# Side-chain changes in a nanobody designed against a pentapeptide repeat protein

The surface covered by the nanobody has two parts: a helix bearing aliphatic and glutamine side chains, and a neighboring set of loops in which tryptophans lie among small polar residues. It belongs to a pentapeptide repeat-containing protein from unclassified Synechococcales.

Target sequence: MRASHPLQERKLQERIVTFLQQYASGTRVFTRVVMRNNQPVVSGPDLQGANLSGTDLEDIVLNGANLPQTNFSWANLQGADLCETNLASGNFWHAKLGQAKLKGAKLGAAFLVGADLTGAQLAGADLSYANLKDAILNGTDLDGAILTQAVMPDGSLHD

Starting nanobody sequence: QVKLEESGGGLVQAGGSLRLSCAASERTFRYYAMAWFRQAPGAEREFVAVIGPGRGSAYYADSVKGRFTISRDNAKVTVYLQMNNLKREDTAVYFCAVLLAGFTPGSGNPEGYWGQGTQVTVSS

Predicted complex (target, then binder):
Amino acid sequence: MRASHPLQERKLQERIVTFLQQYASGTRVFTRVVMRNNQPVVSGPDLQGANLSGTDLEDIVLNGANLPQTNFSWANLQGADLCETNLASGNFWHAKLGQAKLKGAKLGAAFLVGADLTGAQLAGADLSYANLKDAILNGTDLDGAILTQAVMPDGSLHD
Amino acid sequence: QVKLEESGGGLVQAGGSLRLSCAASERTFRYYAMAWFRQAPGAEREFVAVIGPGRGSAYYADSVKGRFTISRDNAKVTVYLQMNNLKREDTAVYFCAVLLAGFTPGSGNPEGYWGQGTQVTVSS
């Protein structure tokens, strides 16, 4: 009899457990550049769509990773390096992103309601259609960020 | 078999403190979110606090923020709820849970393993 969870979900949970064990052991850098077909690509954790809600990932390096639709709600990502990371449609509800490096991050349609982005570096980030309602943007660098149709912290829609 | 054993409930005066504990039988549960919910008589079960997997972050219902602190001891696979400055409206059965899908906004009864509950009664 199969468990109540599909086999694919069980395998993803096993990858989550392994990832968290690596972080707990002191690993902070989870991405590297590899060559595939003579092109540099980022090799990162196979965690797209993963439920990482509430995880403590302070200072993690995930730059360039492919993590669309990943759930980081109420996670601690303070000081994280998420530059150039694909975070499209990610869930960052009440996430702690203070001082996070998000230059060039893809955050299209991300759910950032209540997120703390104090001092975060979002220069050139794509926040199109993101929901930033009640997000904290104190000292946040948004130079060159794409805010097309984003919901801003006060609930207004950005052009 | 998965067992969640709550303890620490009882009768306490308003303004007082209680500390709830919940030990889980499976060591792998240190990599799952653990939470407290409560149910007052005649009410639906409501979220109180959640702590993320491992050394995870904590998140609180607005009604208890600043008064309650959730914590965990992963070596003992135990979650705690320190309840300070208790009020009559905190009277409820408190349930410990291990959340299989984690906590997300709008989740009223998330999938997980649940304890049998411990009564907390706050008197005037």
């Amino acid at each position: 009899m199969r468990a109540s969870h599909p086999l694919q979900e069980r395998k993803l949970q096993e990858r989550i457990v392994t990832f968290l064990q690596q972080y707990a052991s002191g690993t902070r850098v989870f991405t590297r550049v590899v060559m595939r077909n003579n092109q540099p690509v980022v090799s990162g954790p196979d965690l797209q769509g993963a439920n990482l809600s509430g995880t403590d990932l302070e200072d993690i390096v995930l730059n360039g990773a492919n993590l669309p639709q990943t759930n980081f709600s109420w996670a601690n990502l303070q000081g994280a390096d998420l530059c150039e990371t694909n975070l499209a449609s990610g869930n960052f509800w009440h996430a702690k992103l203070g001082q996070a490096k998000l230059k060039g991050a893809k955050l299209g349609a991300a759910f950032l309601v209540g997120a703390d982005l104090t001092g975060a570096q979002l220069a050139g980030a794509d926040l199109s259609y993101a929901n930033l309602k009640d997000a904290i943007l104190n000292g946040t660098d948004l130079d060159g960020a794409i805010l097309t149709q984003a919901v801003m912290p006060d609930g207004s829609l950005h052009d | 078999q998965v067992k969640l054993e709550e303890s620490g409930g009882g009768l306490v005066q308003a303004g007082g403190s209680l500390r709830l504990s919940c030990a889980a039988s499976e060591r792998t549960f240190r990599y799952y979110a653990m939470a407290w919910f409560r149910q007052a008589p005649g009410a639906e079960r409501e979220f109180v606090a959640v702590i993320g997997p491992g050394r995870g972050s904590a998140y609180y219902a607005d009604s208890v923020k600043g008064r309650f602190t959730i914590s965990r001891d992963n070596a003992k696979v135990t979650v705690y709820l320190q309840m300070n400055n208790l009020k009559r409206e905190d009277t409820a059965v408190y349930f410990c849970a291990v959340l299989l899908a984690g906590f997300t906004p709008g989740s009223g009864n998330p999938e997980g393993y649940w304890g049998q509950g411990t009564q907390v009664t706050v008197s005037s």

All structures and outcomes here are computed rather than measured, each effect reflecting how a prediction model rates the interface. Residues are numbered sequentially along each chain, without an antibody numbering scheme.

In the starting model, binder Y31 and Y32 of CDR1 lie against the helix, and P53 of CDR2 bridges target L20 and T55. Binder V50, S57 and Y59 of CDR2, with F103 and P105 of CDR3, gather around target W74 and W93. Each trial modifies the incumbent, the best design so far, and is compared with it.

1. Y31T in CDR1, made together with R55K in CDR2, scores below the starting design. Binder Y31 originally rests on target V17, L20 and Q21, while binder R55 sits near the like charge of target R28. The variant cannot be placed reliably, so its contacts are unknown. Threonine may be too short to cover the helix, and lysine keeps the positive charge, but the two effects are not separable.

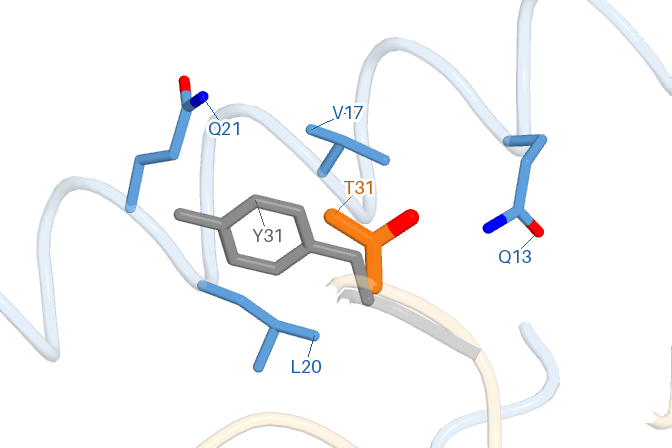
Y31T laid onto the earlier pose, with the old side chain in gray, the new one in orange, and target Q13, V17, L20 and Q21 in blue. Dashes in these pictures mark polar contacts in a single prediction; some don't hold up in repeat predictions, and the text doesn't count them.

2. Combining R55N in CDR2 with L100A in CDR3 is predicted to weaken binding. Asparagine removes the charge near target R28, and binder L100 has no consistent contact to lose, yet no dependable binding mode emerges. The contacts do not explain this result.

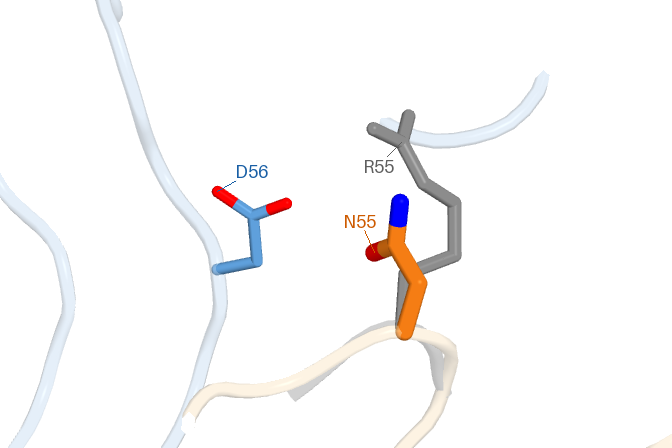
R55N laid onto the earlier pose, beside target D56.

3. The pair S57Y in CDR2 and G102N in CDR3 is disfavored by the calculation. Binder S57 forms a backbone-to-backbone hydrogen bond with target G54 and leans on target W74, while binder G102 grazes target N51 and S53. The variant's placement is uncertain. Both changes add bulk near the target, so either might crowd the interface.

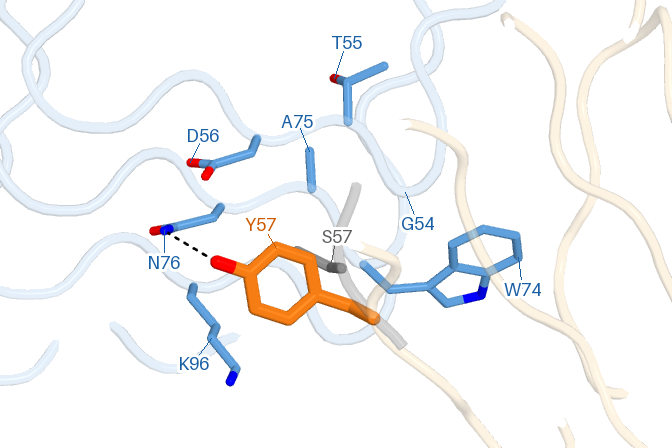
S57Y with target G54, D56, W74, N76 and their neighbors.

4. With V50N in CDR2, the nanobody is expected to be a weaker binder. Valine sits against target W74, whereas the asparagine variant finds no convincing fit. A polar amide is probably a poor substitute for a hydrocarbon beside the indole ring, since burying it costs hydrogen bonds to water.

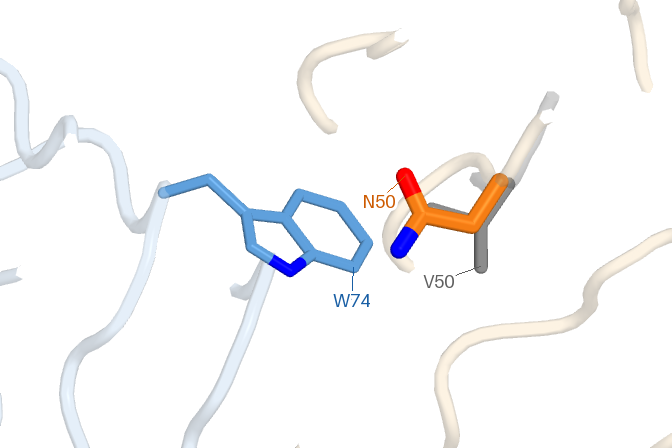
V50N beside target W74.

5. Y59Q in CDR2 and L100F in CDR3 together score below the incumbent. The ring of binder Y59 spans target W74 and W93, and binder L100 has no regular partner on the target. The new complex is too uncertain to interpret. Loss of aromatic packing is a plausible cause, although the phenylalanine could also disturb CDR3.

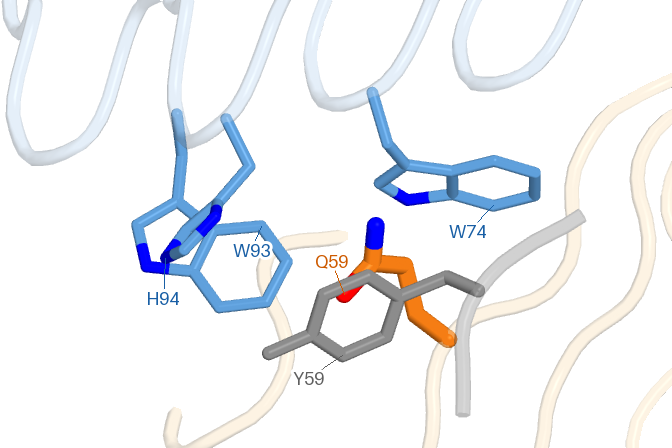
Y59Q with target W74, W93 and H94.

6. The calculation disfavors T104S in CDR3. Threonine only brushes target N71, and the serine variant has no well-defined position on the target. So slight a contact explains little; the branched side chain may instead help to shape the loop.

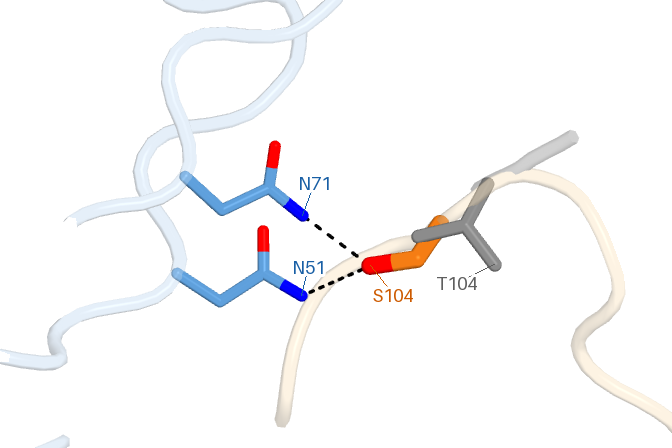
T104S near target N51 and N71.

7. S57V in CDR2, paired with A101N in CDR3, scores far above the starting design. Binder V57 keeps the backbone hydrogen bond to target G54 and lies against target G54, D56 and N76, where serine leaned on W74. At binder position 101, a backbone hydrogen bond to target N51 gives way to a glancing contact. Meanwhile, binder T104 takes over from F103 against target W93. Valine's compact branch may fill the loop surface and steady the backbone pairing, but neither change is tested alone. Both are carried forward in the new incumbent.

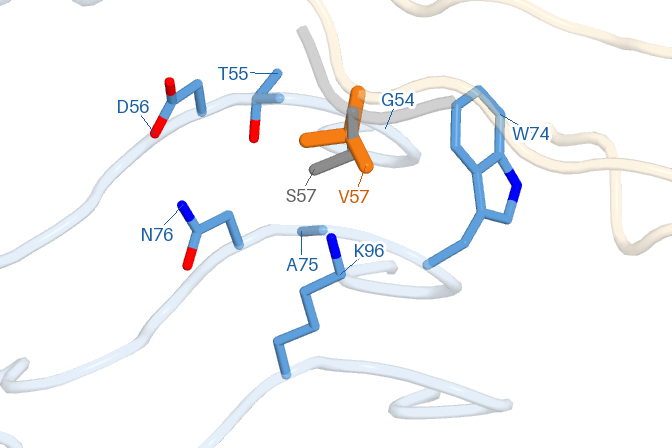
S57V with target G54, D56, W74, N76 and their neighbors.

8. Together, Y32F in CDR1 and Y59F in CDR2 are predicted to strengthen binding. Each ring keeps its partners: target Q13 for binder F32, and target W74, W93 and H94 for binder F59. The contacts therefore offer no direct explanation, although removing a hydroxyl could make a ring easier to bury. Both changes join the incumbent.

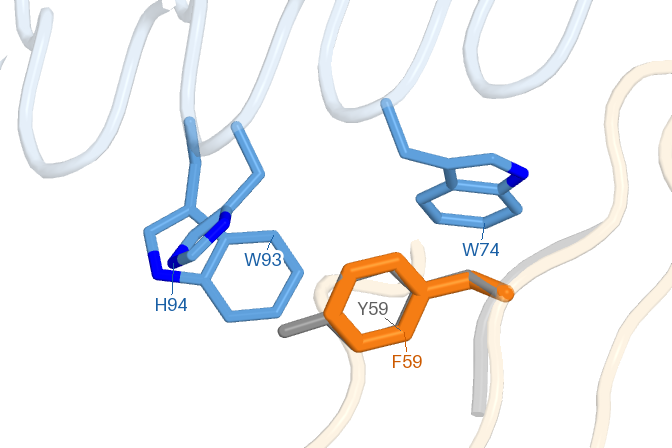
Y59F with target W74, W93 and H94.

9. The adjacent CDR3 changes T104N and P105I are strongly disfavored. Binder T104 and P105 both rest on target W93 in the incumbent. Isoleucine keeps that contact, but asparagine loses it and only skims target N91. Binder V57 also loses the packing and backbone hydrogen bond that it makes with target W74 in the current incumbent. This suggests that altering CDR3 shifts the fit of CDR2 as well.

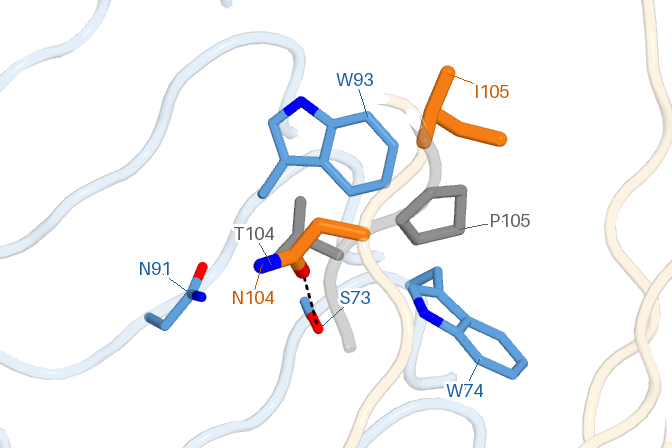
T104N and P105I with target S73, W74, N91 and W93.

10. A design carrying Y31V in CDR1 and P105A in CDR3 is expected to be a much weaker binder. In the incumbent, binder Y31 covers target V17 and Q21 and hydrogen-bonds to the latter, while binder P105 meets target W93. No reliable arrangement is found for the variant. Valine lacks the reach and hydroxyl of tyrosine, and alanine lacks the rigidity of proline, so either could contribute.

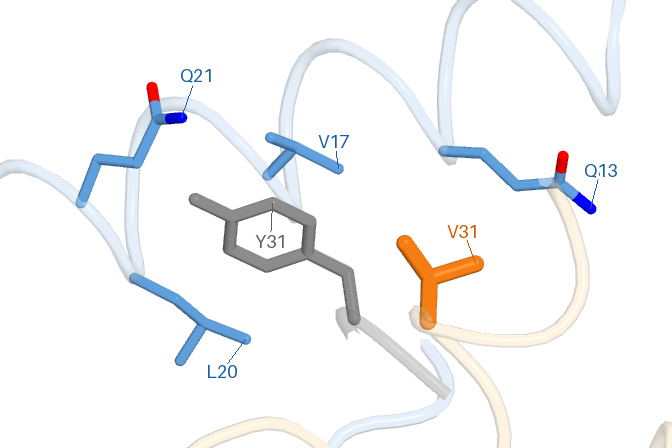
Y31V with target Q13, V17, L20 and Q21.

11. V50K in CDR2 scores far below the incumbent. Valine's contact with target W74 gives way to a complex that cannot be modelled with confidence. Lysine brings length and charge to a site where neutral asparagine is also disfavored, which points to a preference for a compact nonpolar side chain.

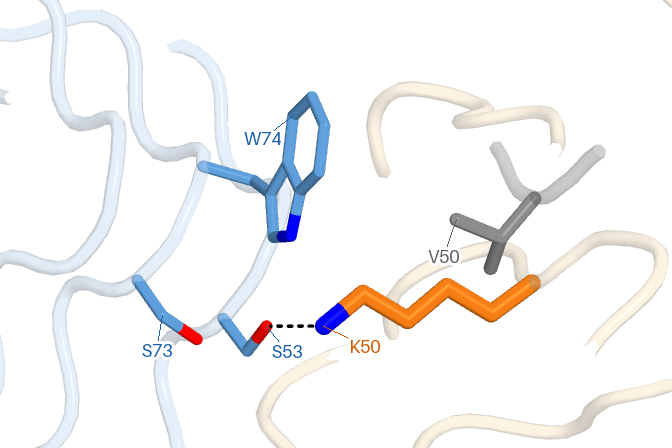
V50K with target S53, S73 and W74.

12. Y31L in CDR1 with T104R in CDR3 is predicted to weaken binding greatly. The changes replace binder residues that contact target V17 and Q21 on the helix and W93 in the loops, and the variant's orientation is unresolved. Leucine is hydrophobic but cannot reproduce tyrosine's hydrogen bond to target Q21, and arginine may be too large for threonine's place. Their separate contributions are unknown.

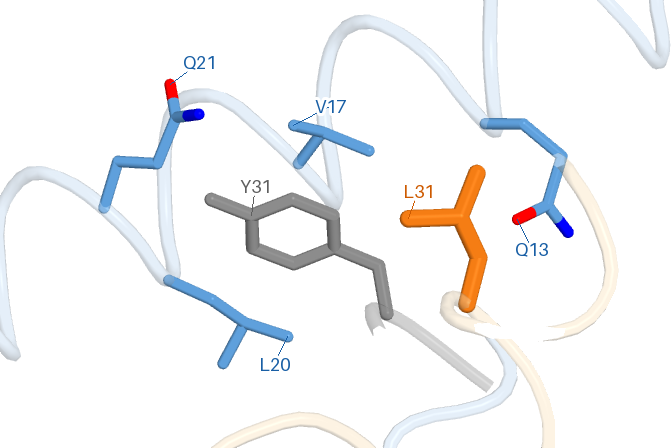
Y31L with target Q13, V17, L20 and Q21.

13. The calculation strongly disfavors F103Q in CDR3. Phenylalanine lies against target W74, which glutamine hardly reaches. Binder G102 gains a backbone hydrogen bond to target N71, but the incumbent's backbone bonds from binder V57 to target W74 and from binder N101 to target N51 disappear. The phenyl ring thus appears both to cover the tryptophan and to help position the surrounding loops.

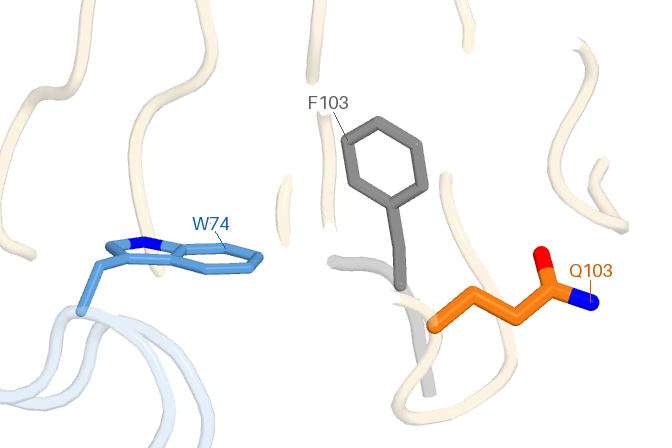
F103Q beside target W74.

14. F59L in CDR2 and F103Y in CDR3 give a design that scores below the incumbent. Binder L59 still meets target W74 and W93 but no longer reaches H94. Binder Y103 makes only marginal contact with target S53, S73 and W74, in place of phenylalanine's packing on W74, and binder V57 loses its backbone bond to that tryptophan. The smaller leucine, the added hydroxyl, or both may loosen the fit.

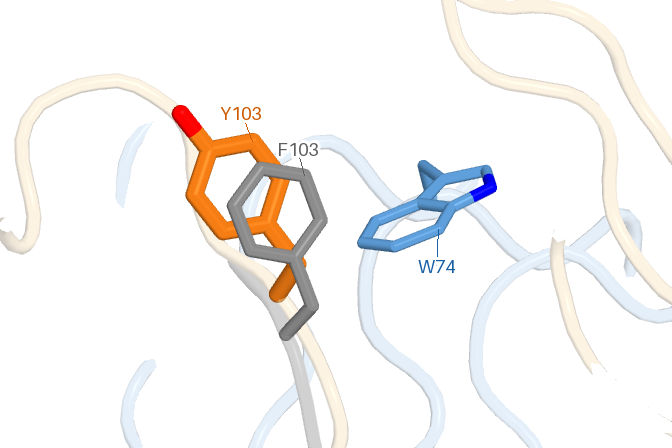
F103Y beside target W74.

15. G54L in the binder's CDR2 is favored by the calculation. Glycine makes no persistent contact, whereas leucine reaches target L20 on the helix. The added hydrophobic packing seems to outweigh the loss of the backbone hydrogen bond from binder V57 to target W74, so losing that bond need not by itself make a design worse. The change is retained.

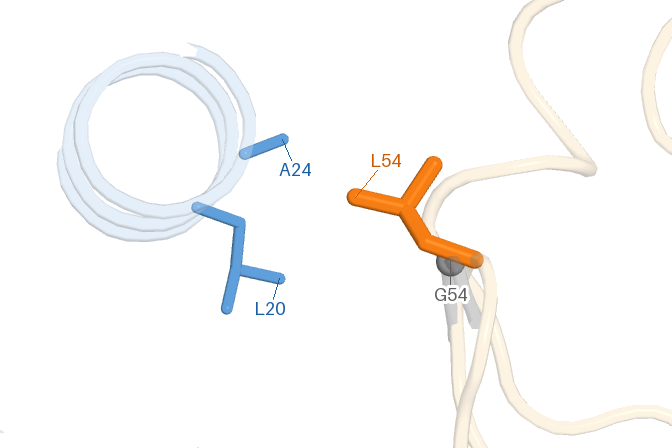
Binder G54L with target L20 and A24.

The best design overall is that of trial 15, carrying Y32F, G54L, S57V, Y59F and A101N. It scores far above the starting nanobody, although its interface is predicted with only moderate confidence.

Final nanobody sequence: QVKLEESGGGLVQAGGSLRLSCAASERTFRYFAMAWFRQAPGAEREFVAVIGPLRGVAFYADSVKGRFTISRDNAKVTVYLQMNNLKREDTAVYFCAVLLNGFTPGSGNPEGYWGQGTQVTVSS

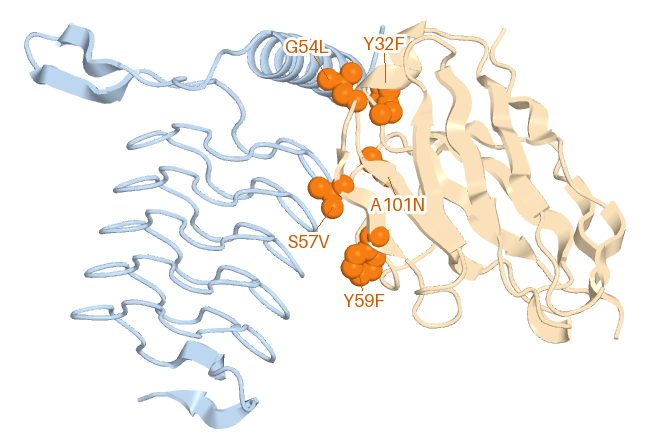
The final complex, with the target in pale blue, the binder in pale orange and the side chains that differ from the start as orange spheres.

Against this target, the predictions favor nonpolar cover for target W74 and W93. The best design supplies a compact valine at binder position 50, a phenyl ring at 59 that extends to target H94, and proline at 105. Beside the proline, binder T104 rests on target W93 and hydrogen-bonds to target N91. Phenylalanine is preferred at 103, although it is not among the main contacts of the final model. At binder position 57, the favored design has a small branched side chain and a backbone that pairs with target G54.

Along the helix, the predictions favor keeping binder Y31, which both packs against and hydrogen-bonds to target Q21, with an aromatic ring at 32 against target Q13, and P53 and L54 against target L20. They argue against polar or charged residues at binder position 50, glutamine at 103 and serine at 104, each tested alone. With less certainty, because the evidence comes from paired changes, they also disfavor removing the rings at 31 and 59, placing a bulky ring at 57, or replacing the proline at 105.